Antibody side-chain swaps against a peroxiredoxin

A proline at the start of a helix marks this site on thioredoxin-dependent peroxiredoxin, an enzyme that reduces peroxides. The binder is an antibody Fv.

Target sequence: MILYFYPKDNTPGCTKQACGFSERYPQFTEKGAVILGVSKDSVASHKRFEEKYGLAFTLLADPERKVIEAYDVWKEKKNYGKVSMGVVRTTYLIDEQGIIIKANDKVKAADDPENMLKELD

Starting design: VH: EVQLVQSGAEVKKPGSSVKVSCKASGGIFNKYSISWVRQAPGQGLEWMGVITIRFDTTNYAQKFQGRVTITADESTSTAYMELSSLRSEDTAVYYCARSTWYDFYFDSWGQGTLVTVSS VL: NFMLTQPHSVSESPGKTVTISCTRSSGDIGDASAQWYQQRPGSAPTTVIYEDEKRASGVPDRFSGSIDSSSNSASLTISGLKTEDEADYYCQSISGDPTVFVFGGGTKLTVL

Every structure and every change in binding here is predicted, not measured. Numbering runs sequentially along each chain rather than by an antibody scheme. Binder residues are marked heavy-chain or light-chain, and unmarked residues are the target's. Each design makes one swap in the baseline, the best design so far.

1. Problem: Assume light-chain G27F is introduced. Is binding predicted to drop? Solution: Yes, it is predicted to drop sharply. This CDR-L1 glycine makes a backbone hydrogen bond to Y80. The variant yields no reliable structure, so it is only an inference that the loop needs glycine's small size or flexibility.

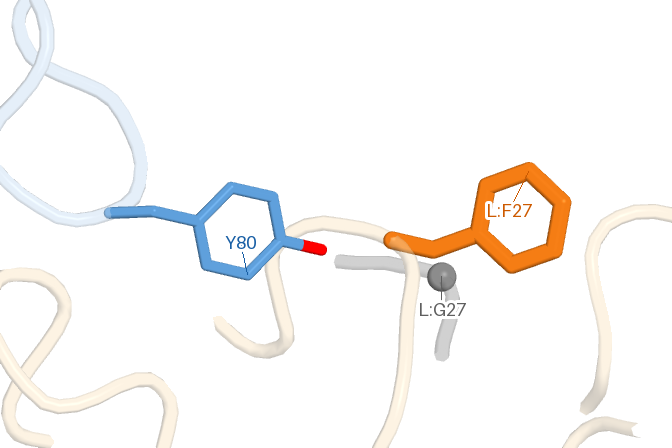
Light-chain G27F beside Y80, with the old side chain gray, the new one orange and the target's residues blue. Here and below, any dashes link polar atoms that lie close in one sampled model; the discussion ignores those that don't recur across predictions.

2. Problem: Is the heavy-chain Y102L variant worth pursuing for binding? Solution: No, it is predicted to bind far worse. The CDR-H3 tyrosine lies against C19, G20 and E23, while the leucine design cannot be placed with confidence. A flat ring probably covers the helix at G20 better than a branched side chain does.

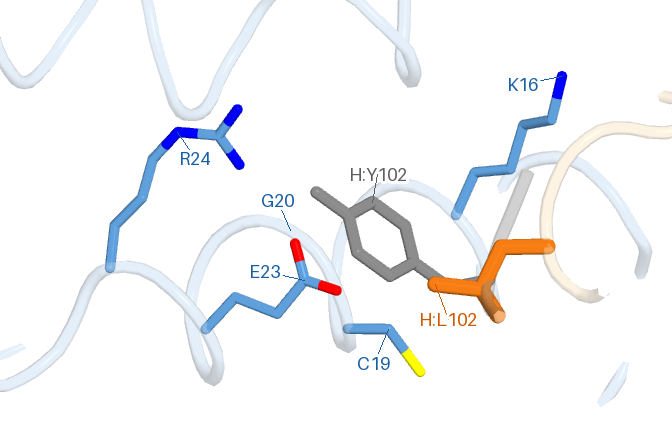
Heavy-chain Y102L with target residues K16, C19, G20, E23 and R24.

3. Problem: What happens to affinity when heavy-chain W101R is introduced? Solution: Predicted affinity falls steeply. This CDR-H3 tryptophan rests on C19, E23 and Y53. Arginine could in principle pair with E23, but no dependable complex emerges, suggesting that charge cannot replace the broad ring.

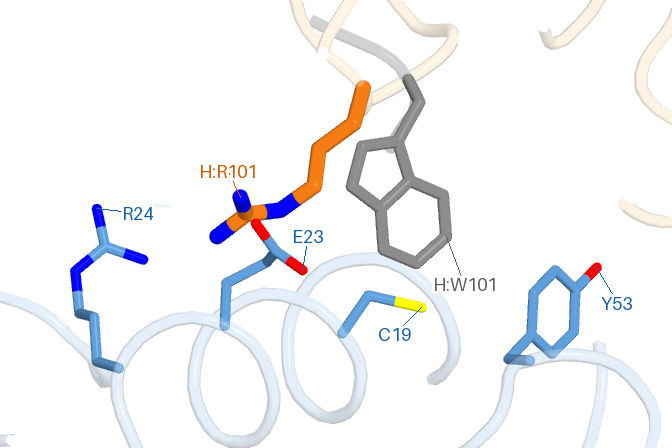
Heavy-chain W101R, laid onto the earlier design's pose, with C19, E23, R24 and Y53.

4. Problem: Does light-chain D97Q bring about stronger binding than the baseline's? Solution: No, modelled binding weakens greatly. The CDR-L3 aspartate touches N10 and forms a salt bridge with K52. The variant's placement is uncertain, but neutral glutamine cannot keep that charge pair, a likely cause of the loss.

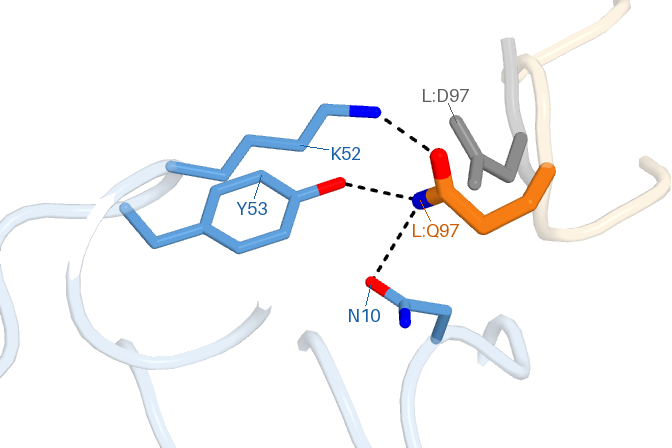
Light-chain D97Q near target residues N10, K52 and Y53.

5. Problem: Assume light-chain E53D is introduced. Is binding predicted to drop? Solution: No, it is predicted to stay about level. Either acid at this CDR-L2 position pairs with K108. The shorter one avoids the like charge of D111, and light-chain E51 gains a backbone hydrogen bond to K108, with no clear benefit. The starting design remains the baseline.

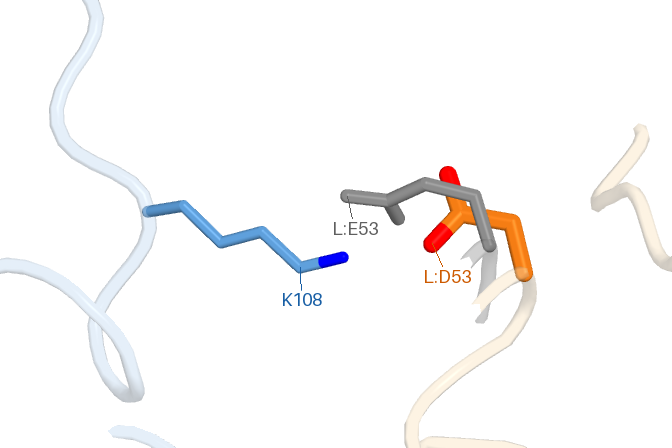
Light-chain E53D beside the target's K108.

6. Problem: Is the light-chain G96D variant worth pursuing? Solution: Yes, it is predicted to bind far better, and it becomes the baseline. The CDR-L3 glycine only grazes N10, P12 and Y53, and aspartate is just as lightly engaged with N10, T11 and P12, so direct contacts do not explain the gain. Elsewhere, light-chain P98 settles onto T11 and P12, heavy-chain F104 reaches T15, and light-chain E51 moves clear of D111. Heavy-chain D103 loses its salt bridge to K16, and light-chain D31 loses one hydrogen bond to G13. Aspartate may favor a loop shape that packs better overall.

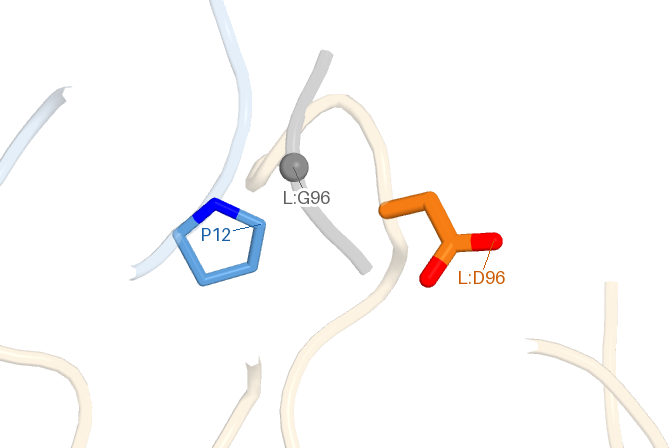
Light-chain G96D near P12, with the old binder laid onto the new pose.

7. Problem: What happens to affinity when heavy-chain W101R is introduced into this new baseline? Solution: Computed affinity falls. Arginine trades packing against C19, E23 and Y53 for a hydrogen bond to the Y53 backbone, and heavy-chain R54 loses its salt bridge to E23. New hydrogen bonds, from heavy-chain Y102 to E23 and light-chain S33 to K16, apparently fail to compensate.

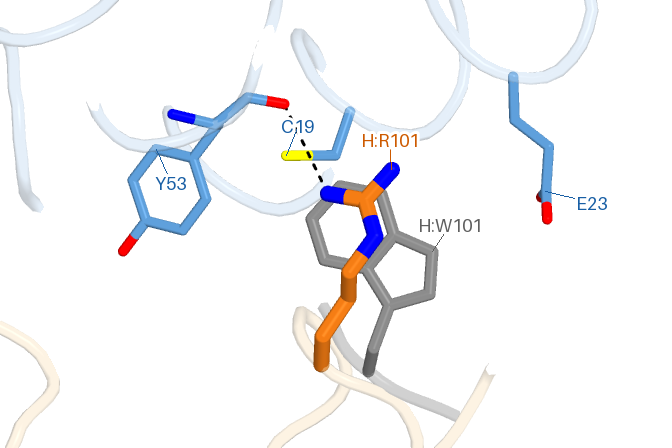
Heavy-chain W101R with target residues C19, E23 and Y53.

8. Problem: Does heavy-chain W101Y give stronger binding than the baseline's? Solution: No, predicted binding roughly matches it, and tryptophan stays. Tyrosine preserves the packing against C19, E23 and Y53 and adds a hydrogen bond to E23. An aromatic face seems to be what matters.

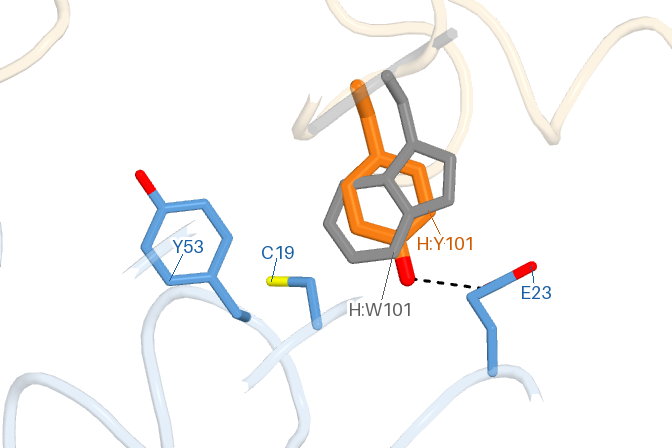
Heavy-chain W101Y with target residues C19, E23 and Y53.

9. Problem: Assume heavy-chain T100Y is introduced. Is binding predicted to drop? Solution: No, it is predicted to rise, and the swap joins the baseline. The CDR-H3 threonine has no lasting contact with the target, whereas tyrosine leans on E23 and hydrogen-bonds to it. Heavy-chain Y102 also bonds to E23, while heavy-chain R54 and heavy-chain W101 let go of it. Tyrosine's longer reach probably brings its hydroxyl within range of the carboxylate.

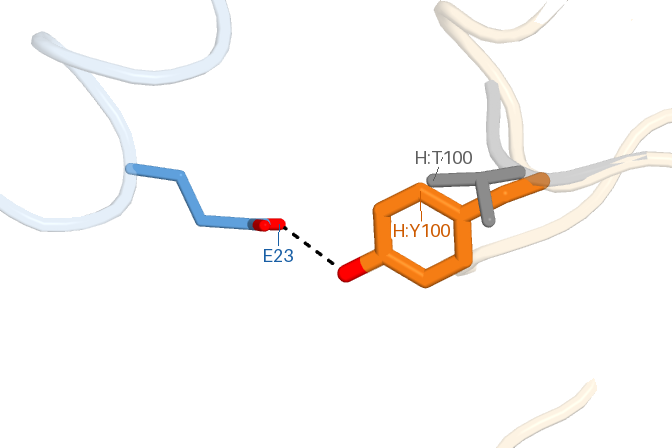
Heavy-chain T100Y beside the target's E23.

10. Problem: Is the heavy-chain W101Q variant worth pursuing? Solution: No, it is expected to bind far worse. Tryptophan now rests on C19, and with glutamine no trustworthy arrangement is found. Together with the arginine and tyrosine designs, this points to a need for a ring here.

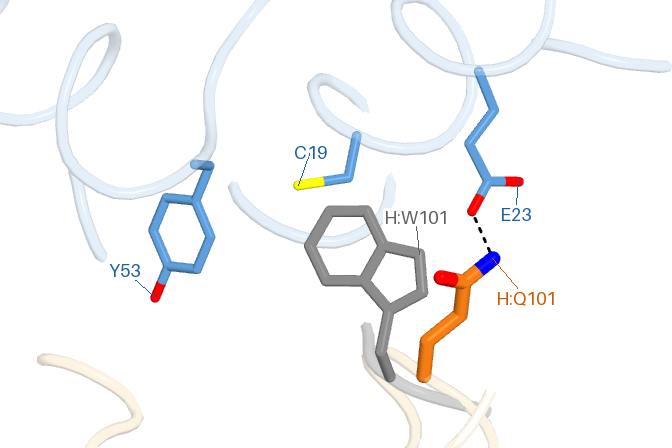
Heavy-chain W101Q with target residues C19, E23 and Y53.

11. Problem: What happens to affinity with heavy-chain F104W? Solution: Predicted affinity holds about steady. The CDR-H3 phenylalanine covers P12, T15 and K16. Tryptophan keeps the first two and hydrogen-bonds to the P12 backbone, while heavy-chain Y102 picks up K16 and light-chain D31 slips off P12. Gains and losses seem to cancel, and phenylalanine stays.

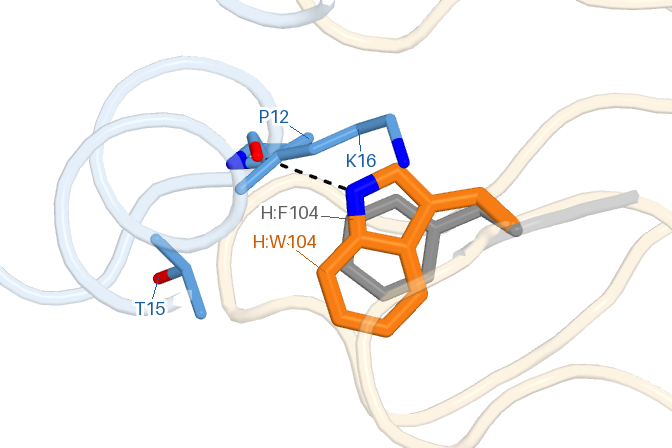
Heavy-chain F104W with target residues P12, T15 and K16.

12. Problem: Does light-chain S95N strengthen binding over the baseline? Solution: No, modelled binding is about the same, and serine stays. Both side chains merely brush P12 from CDR-L3, so exchanging these small polar groups plausibly matters little, although light-chain D31 loses its packing against P12.

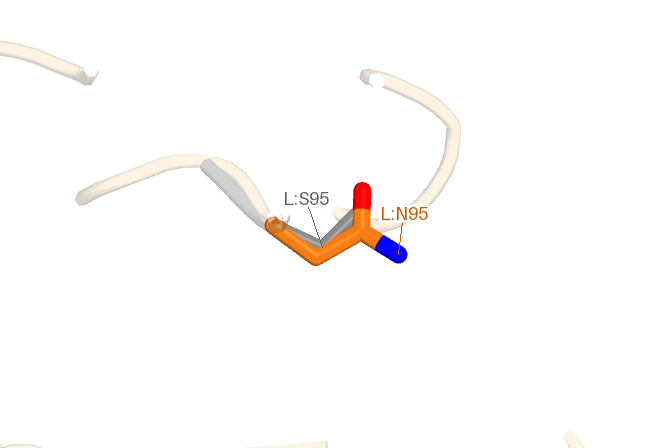
Light-chain S95N, with no target residue close enough to be drawn.

13. Problem: Assume light-chain D96V is introduced. Is binding predicted to drop? Solution: Yes, it is predicted to drop. Valine presses against T11 and P12, which aspartate hardly reaches, but light-chain P98 loses its hold on both. The new hydrophobic contact appears to displace a more useful one.

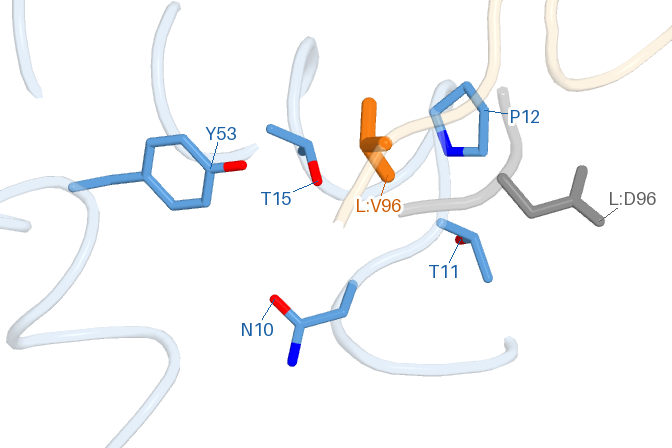
Light-chain D96V with N10, T11, P12, T15 and Y53, the old binder laid onto the new pose.

14. Problem: Is the light-chain D96F variant worth pursuing? Solution: No, it is predicted to bind far worse. Unlike aspartate, phenylalanine sits snugly against N10, T11 and P12, with a backbone hydrogen bond to K52. Yet light-chain P98 again leaves T11 and P12, and heavy-chain F104 gives up K16. The larger group likely disturbs its neighbors more than valine does.

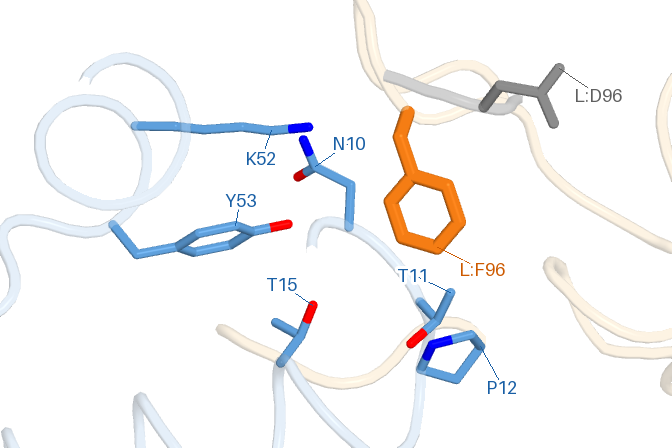
Light-chain D96F with N10, T11, P12 and K52, the old binder laid onto the new pose.

15. Problem: What happens to affinity when light-chain G27Y is introduced? Solution: Computed affinity falls sharply. Glycine now only skims Y80. Tyrosine makes a backbone hydrogen bond there and reaches P12, but light-chain D31 and light-chain P98 both come off P12, and heavy-chain F104 comes off T15. A ring here may crowd the interface, which would also fit the phenylalanine result at this position.

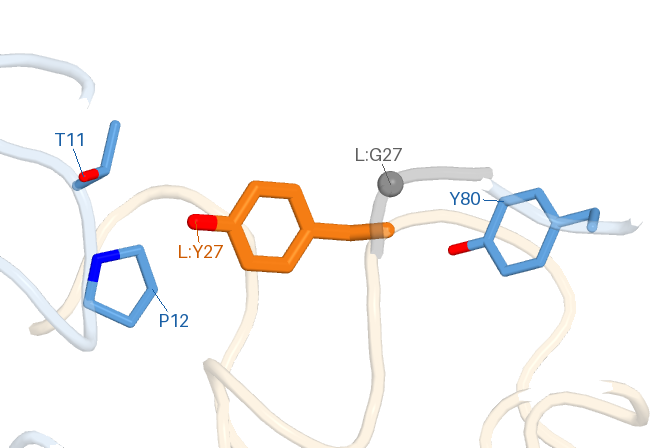
Light-chain G27Y with target residues T11, P12 and Y80.

16. Problem: Does heavy-chain F55E bring about stronger binding than the baseline's? Solution: No, predicted binding weakens greatly. The CDR-H2 phenylalanine lies against Y53, and the glutamate design has no convincing bound structure. Replacing a contact between rings with a charge that prefers water is probably the cost.

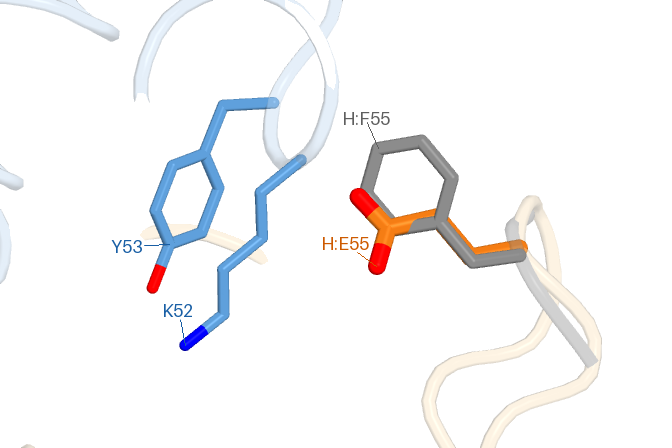
Heavy-chain F55E, laid onto the earlier design's pose, with K52 and Y53.

17. Problem: Assume light-chain E53D is introduced into the current baseline. Is binding predicted to drop? Solution: No, it is predicted to stay about level, and glutamate stays. Aspartate turns a glancing contact with K108 into a salt bridge, which may add little because water competes for both charges.

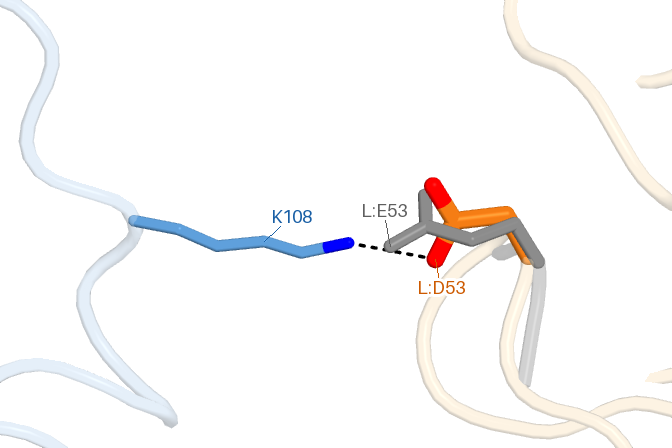
Light-chain E53D beside the target's K108.

The best design overall carries light-chain G96D and heavy-chain T100Y, and its interface is modelled with confidence. It is predicted to bind far better than the start.

Final design: VH: EVQLVQSGAEVKKPGSSVKVSCKASGGIFNKYSISWVRQAPGQGLEWMGVITIRFDTTNYAQKFQGRVTITADESTSTAYMELSSLRSEDTAVYYCARSYWYDFYFDSWGQGTLVTVSS VL: NFMLTQPHSVSESPGKTVTISCTRSSGDIGDASAQWYQQRPGSAPTTVIYEDEKRASGVPDRFSGSIDSSSNSASLTISGLKTEDEADYYCQSISDDPTVFVFGGGTKLTVL

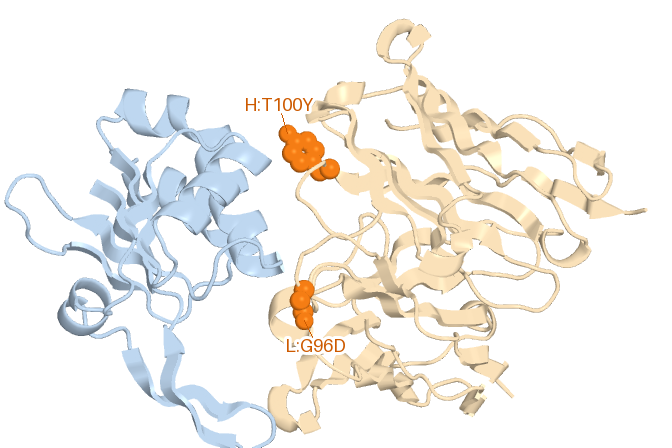
The whole final complex, with the target pale blue, the binder pale orange and side chains that differ from the start as orange spheres.

The predictions favor aromatic side chains along the target helix from P12 to R24. In the heavy chain, that means tyrosines at 100 and 102 to hydrogen-bond with E23, tryptophan or tyrosine at 101 against C19, and phenylalanine or tryptophan at 104 over P12 and T15. Heavy-chain F55 supplies another ring against Y53.

In the light chain, they favor glycine at 27, aspartate at 97, and an aspartate at 96 that leaves light-chain P98 resting on T11 and P12. Salt bridges join heavy-chain D103 and light-chain E51 to K16, light-chain D31 to R89, and light-chain K54 to D111, though no swap tests these directly. Light-chain positions 53 and 95 tolerate the conservative swaps tried. The predictions argue against removing the rings at heavy-chain 55, 101 or 102, neutralizing light-chain 97, or placing a ring at light-chain 27 or a hydrophobic group at light-chain 96, even when it makes new contacts of its own.